Mutations in a minibinder against a bacterial YdeI/OmpD-associated family protein

The starting design is a 94-residue helical minibinder that rests its second and third helices against a bacterial YdeI/OmpD-associated family protein. Nothing here is measured: every structure and every effect on binding is a prediction.

Target sequence: MAPTSPRRKRPRYPMPTFIEDALVETKLMAVYKSRPPYQQNDFTGWIARAKREDTRQSRLTQMLNELERGDTYMKMAWRRKSQ

Starting binder: MKKKMKKLLKKAIKFMKKIKKVLKKAKLDDDEQERFTFLYKELKKSAKEIKKVLKSGESSKEEMKKIQEEFENVIDYAESHKEEIDALLAEINQ

This is the structural model for those sequences.
């Protein structure tokens, strides 16, 4: 019958424990959850899809730095809308 | 340096045309709308800045390198969307 529409939706990536632990340790979980949903899913999926451990850690470090900085997303300038 | 910037500009224009059509004609949820709007805005801003640099010829080598790197980041993000964009365009045409 008709092809079902949901196949175009991006997969949701469950947060691996090592990312969760890093966000808790750095106290950035609230900042992470304040990001738009697409950014949350992009970060988690991007880090989790790394095949090598050094790449995975580099991507994790980049996410943490961007969350701490607050005005960057995937190395692009991004401005939080509140305030 | 200028050759690379012209290549990046050509890529950006191609993405902008496709994304504009997606934003106008595809059924997007709120998250998709925000994401593609952000990407389109970044592509447009970067393309405008590159065109300005290419036309004027005044920028220092260091300034041009910084602008190119920023533009490459926007293009990289756009390329991560390529398959999703193509699928959305195919749905529009069905």
């Amino acid at each position: 019958m008709a092809p079902t529409s949901p196949r175009r939706k991006r997969p949701r990536y469950p947060m691996p424990t090592f990312i969760e632990d890093a966000l808790v340790e750095t106290k950035l979980m609230a900042v992470y959850k304040s990001r738009p949903p697409y950014q949350q899913n992009d970060f988690t999926g991007w880090i989790a899809r790394a095949k090598r451990e050094d790449t995975r850690q580099s991507r994790l470090t980049q996410m943490l730095n961007e969350l701490e900085r607050g005005d960057t997303y995937m190395k692009m300038a991004w401005r939080r809308k509140s305030q | 340096m200028k050759k690379k910037m012209k290549k990046l500009l050509k890529k950006a224009i191609k993405f902008m045309k496709k994304i504009k059509k997606v934003l106008k004609k595809a059924k997007l949820d709120d998250d998709e709308q925000e994401r593609f709007t952000f990407l389109y805005k970044e592509l447009k801003k970067s393309a405008k800045e590159i065109k300005k640099v290419l036309k004027s010829g005044e920028s220092s080598k260091e300034e041009m390198k910084k602008i190119q790197e920023e533009f490459e980041n926007v293009i990289d993000y756009a390329e991560s969307h390529k398959e999703e964009i193509d699928a959305l365009l195919a749905e529009i045409n069905q």

On the binder's second helix, D31, E34 and R35 surround target Y38, with R35 also near the like charge of target R10. Binder F38, E42, V74 and Y77 gather around M76 in a target loop, and binder N73 lies against target K75. Binder D29, E32 and E91 form salt bridges with target R8 or K9. Each round mutates the running best and is compared with it.

In round 1, the F36Y variant gains predicted affinity and becomes the running best. Neither ring at this second-helix position makes steady contact with the target. Elsewhere, binder Y77 gains a hydrogen bond to target Y73, while binder E84 leaves target R10. Any benefit of the added hydroxyl is presumably indirect.

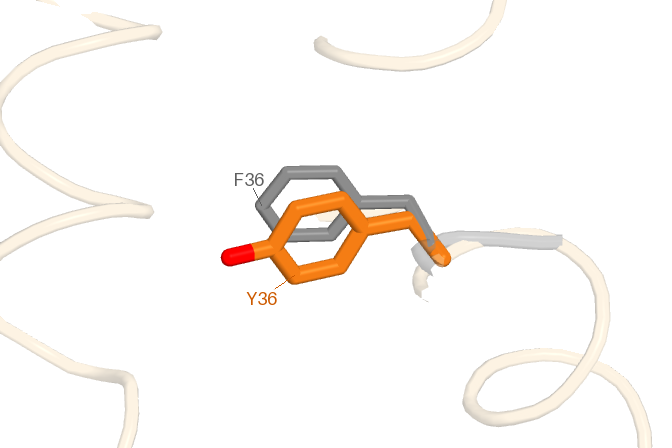
F36Y, with the old side chain gray and the new one orange; target residues, blue in these close-ups, are too distant to appear. Here and below, any dashes link polar atoms that lie close in one sampled model; the text counts only contacts that most of the models share.

For N73F in round 2, the model expects binding to fall. On the third helix, asparagine touches target K75, whereas phenylalanine also reaches target W46 and M74. The wider contact does not help, perhaps because this site suits a small polar group.

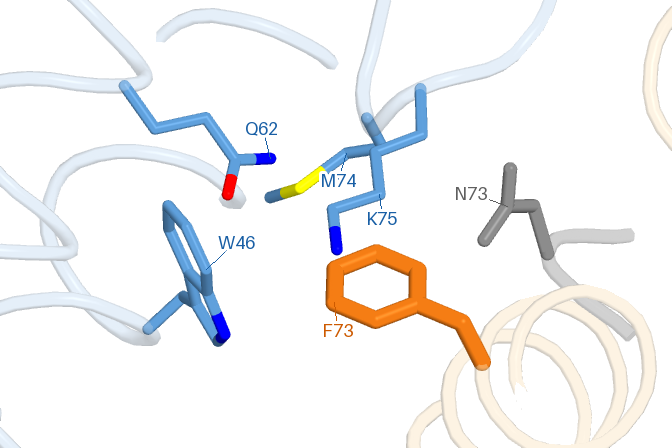
N73F with target W46, Q62, M74 and K75.

Round 3 brings R35Y, probably looser than the running best. The arginine sits near target R10 but also forms a salt bridge with target D42. Tyrosine lies against target R10 and Y38, removing both the repulsion and the bridge, and binder E91 loses its pairing with target R7. The ring seems a poor replacement for these charge pairs.

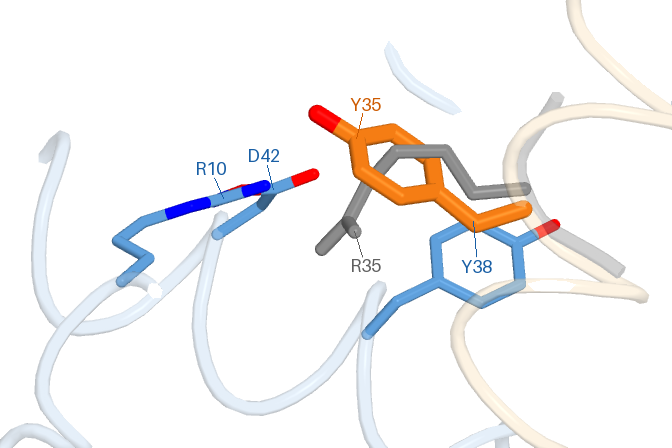
R35Y with target R10, Y38 and D42.

The D31M+E34Y variant of round 4 loses predicted affinity. Methionine keeps the contacts with target P37 and Y38 and adds target N41, but cannot make the aspartate's hydrogen bond to the Y38 backbone. Tyrosine retains target Y38 and gives up target P36. The missing hydrogen bond is a plausible cause, though the two mutations cannot be separated.

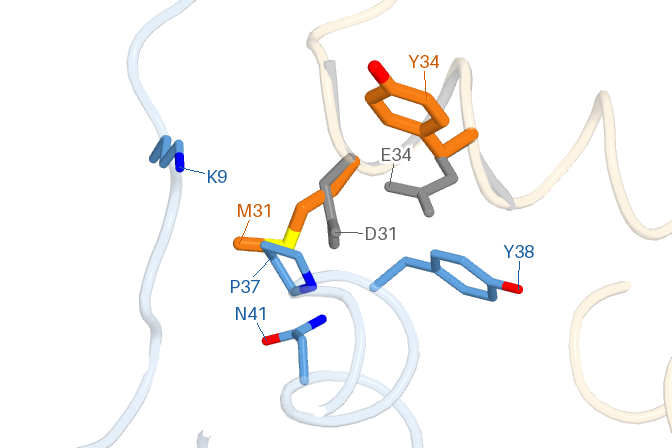
D31M+E34Y with target K9, P37, Y38 and N41, the old binder superimposed on the new pose.

For R35I+L88W in round 5, binding is expected to weaken. Isoleucine still touches target Y38 but offers nothing polar to target D42 or R10. On the third helix, neither leucine nor tryptophan at 88 holds a steady contact. The result echoes R35Y, although the tryptophan may share responsibility.

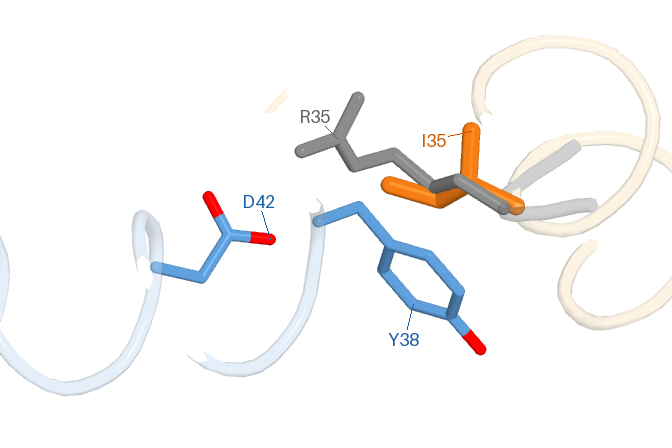
R35I with target Y38 and D42.

Round 6 tests E34R+F38W, probably far looser than the running best. Beforehand, binder E34 rests against target P36 and Y38, and binder F38 against target Y73, M76 and W78. The variant cannot be placed reliably, so its contacts are unknown. A larger ring might crowd the site, or added positive charge might repel the basic target.

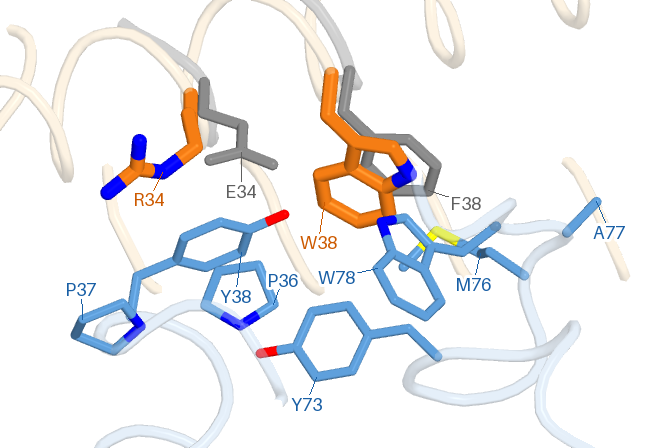
E34R+F38W with target P36, P37, Y38, Y73, M76, A77 and W78.

In round 7, the R35Y+N73D variant suffers a large loss of predicted affinity. Tyrosine again forfeits the bridge to target D42, and aspartate loses the asparagine's contact with target K75, despite its opposite charge. Since R35Y alone does less harm, N73D probably adds to the loss.

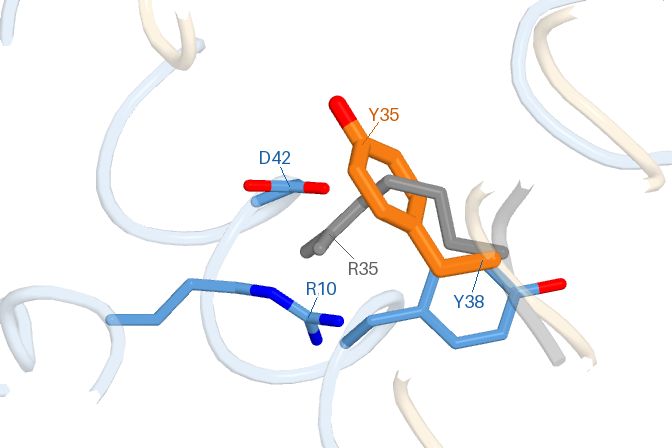
R35Y with target R10, Y38 and D42.

For R35Q in round 8, the model expects binding to rise, and the mutation joins F36Y in the running best. Glutamine gives up the bridge to target D42 but stays against target Y38 and hydrogen-bonds to target R10, which also gains a salt bridge with binder D31. Tyrosine and isoleucine remove the positive charge too, so the advantage seems to lie in turning a repelled neighbour into a polar partner.

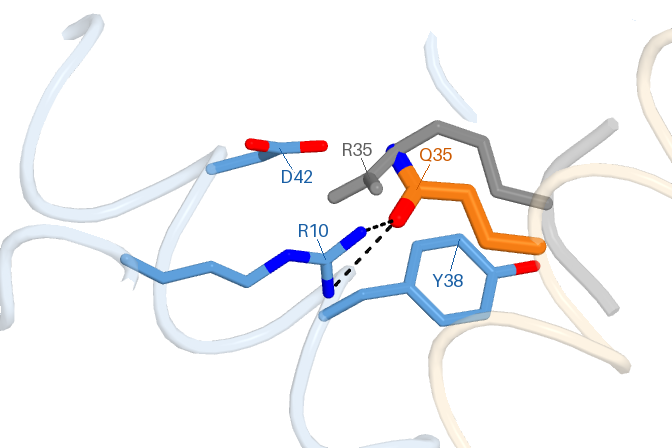
R35Q with target R10, Y38 and D42.

Round 9 introduces E42M, probably indistinguishable from the running best, and it is not kept. Glutamate on the second helix only grazes target M76 and A77, while methionine settles against M76. This extra nonpolar contact appears to be worth little.

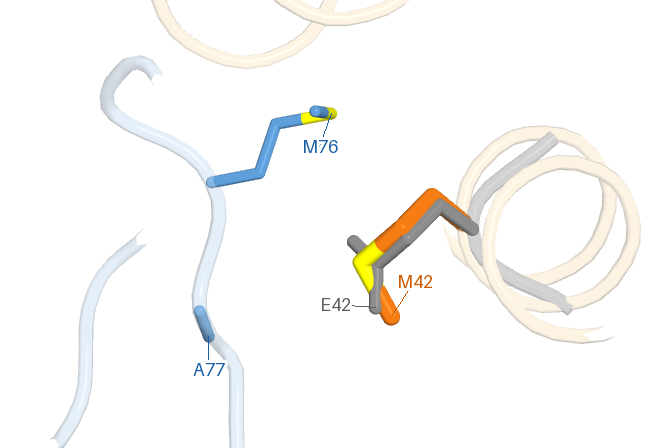
E42M with target M76 and A77.

The N73Q variant of round 10 loses predicted affinity. Glutamine touches target K75 just as asparagine does, so the contacts do not explain the loss. Together with the phenylalanine and aspartate results, it suggests that both short length and a neutral amide matter.

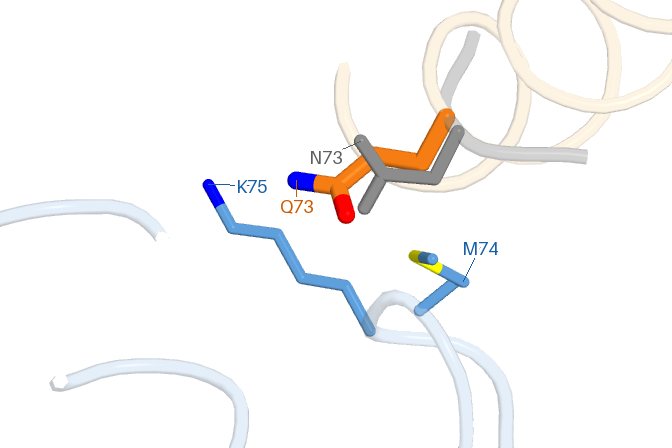
N73Q with target M74 and K75.

For I50V+S80M in round 11, binding is expected to strengthen, and both mutations enter the running best. Position 50 on the second helix has no steady target contact before or after. On the third helix, serine at 80 likewise has none, but methionine reaches target D42 and W46. A flexible nonpolar chain suits a tryptophan surface, making this the likelier explanation, although neither mutation is tested alone.

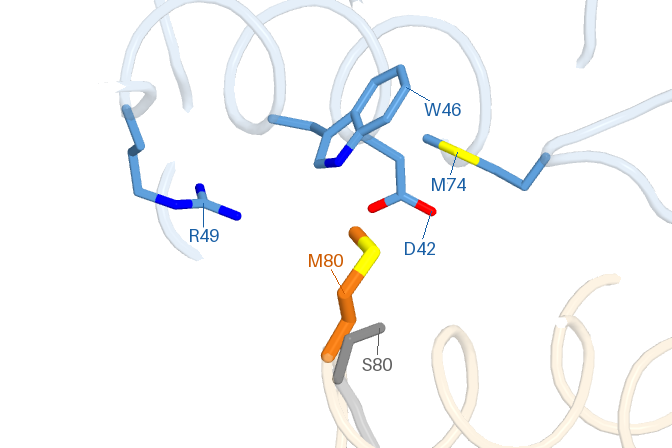
S80M with target D42, W46, R49 and M74.

Round 12 tries Y77M, probably looser than the running best. This third-helix tyrosine hydrogen-bonds to target D42 and Y73 and also lies against target M74 and M76. Methionine keeps only nonpolar contact with Y73 and M74. New contacts elsewhere, including binder M80 with target R49, apparently cannot replace the ring and its hydroxyl.

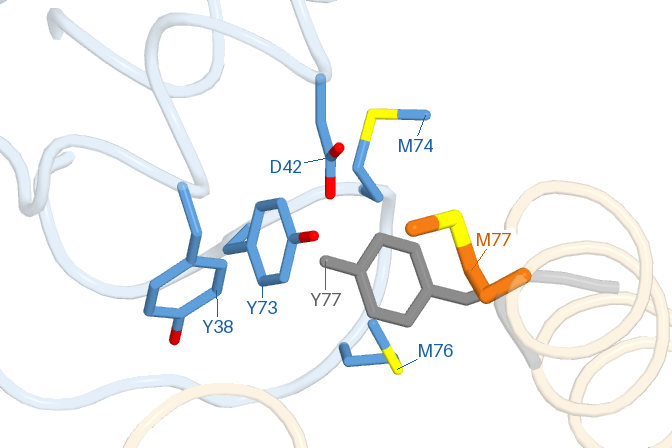
Y77M with target Y38, D42, Y73, M74 and M76.

In round 13, the D31E variant loses predicted affinity. Glutamate preserves the contacts with target R10, P37 and Y38 and adds a salt bridge to target R12, while binder K27 loses a backbone hydrogen bond to target R7. The local contacts give no clear reason, though the longer chain may shift the target's nearby loop.

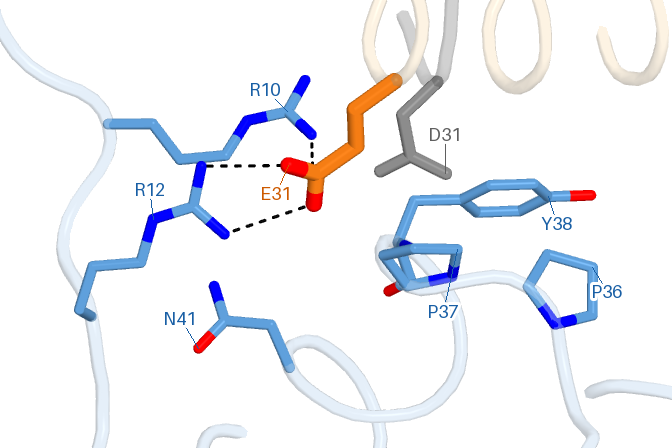
D31E with target R10, R12, P36, P37, Y38 and N41.

For A87E in round 14, the model expects binding to hold, and the running best stands. Alanine on the third helix touches target R8, whereas glutamate finds no steady partner. An acid near this basic loop does not guarantee a salt bridge.

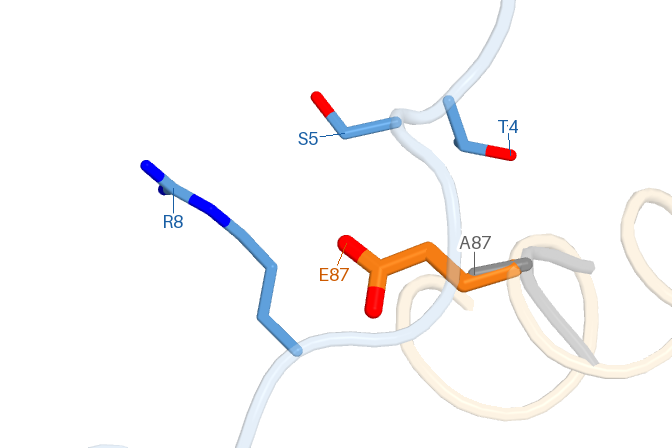
A87E with target T4, S5 and R8.

Round 15 examines E34D+E91D, probably level with the running best, and neither is kept. The shorter acid at 34 only brushes target P36 and Y38, while position 91 trades a faint contact with target R7 for one with R8. Close contact at 34 therefore seems dispensable.

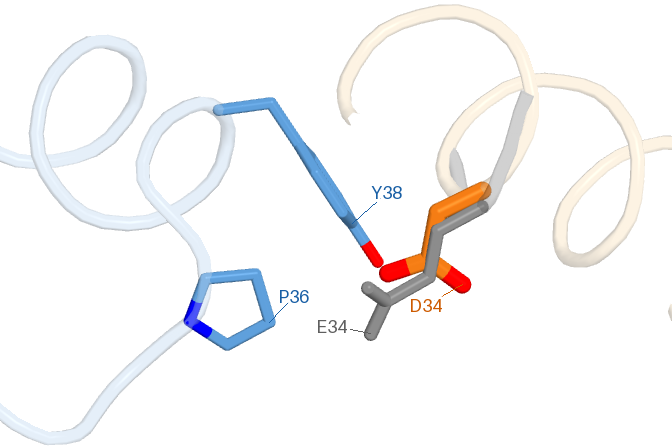
E34D with target P36 and Y38.

The E84W variant of round 16 keeps its predicted affinity and is not adopted. Glutamate on the third helix forms a salt bridge with target R10; tryptophan instead spreads across target R8, K9 and R10, and binder D31 loses its own bridge to R10. Aromatic contact with these long basic side chains may roughly offset the lost charge pairs.

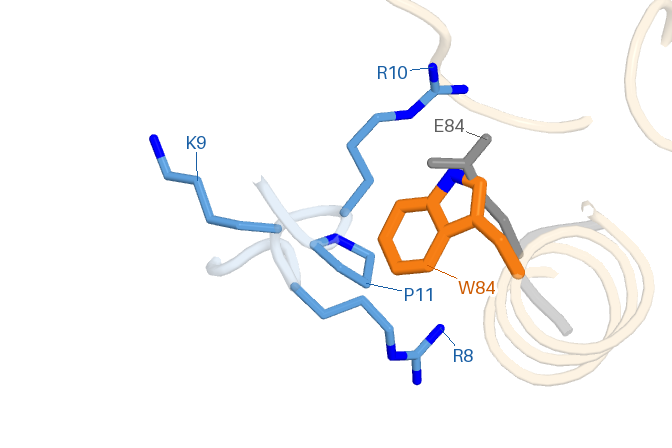
E84W with target R8, K9, R10 and P11.

The best design overall is that of round 11, carrying R35Q+F36Y+I50V+S80M. Its interface is modelled with confidence, and it is predicted to bind far better than the starting design.

Final binder: MKKKMKKLLKKAIKFMKKIKKVLKKAKLDDDEQEQYTFLYKELKKSAKEVKKVLKSGESSKEEMKKIQEEFENVIDYAEMHKEEIDALLAEINQ

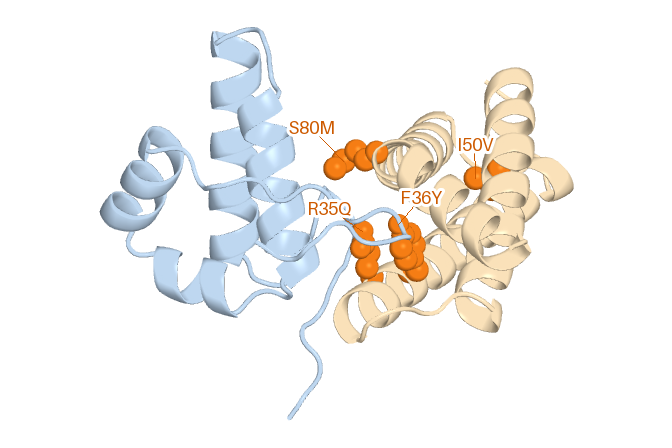
The final complex, with the target pale blue, the binder pale orange and the side chains that differ from the start as orange spheres.

The predictions favor a binder that combines well-placed polar groups with aromatic and nonpolar contact. Around target R10 and Y38, they favor a short acid at binder position 31 and a neutral amide, glutamine, at 35. Along target D42, W46 and the loop from Y73 to W78, they favor tyrosine at binder position 77, for its ring and hydrogen bonds, and asparagine at 73. Methionine at 80, adopted with valine at 50, probably extends this patch. Binder F38 is best retained against target M76 and W78, though it is never varied alone, and tyrosine is preferred at 36 without touching the target.

Binder positions 42, 84 and 87 tolerate the changes tried, as do 34 and 91 when shortened together. The predictions argue against tyrosine or isoleucine at 35, longer side chains at 31 or 73, an acid at 73, removing the ring at 77, and especially E34R+F38W. On this target, additional contacts alone are no assurance of tighter predicted binding.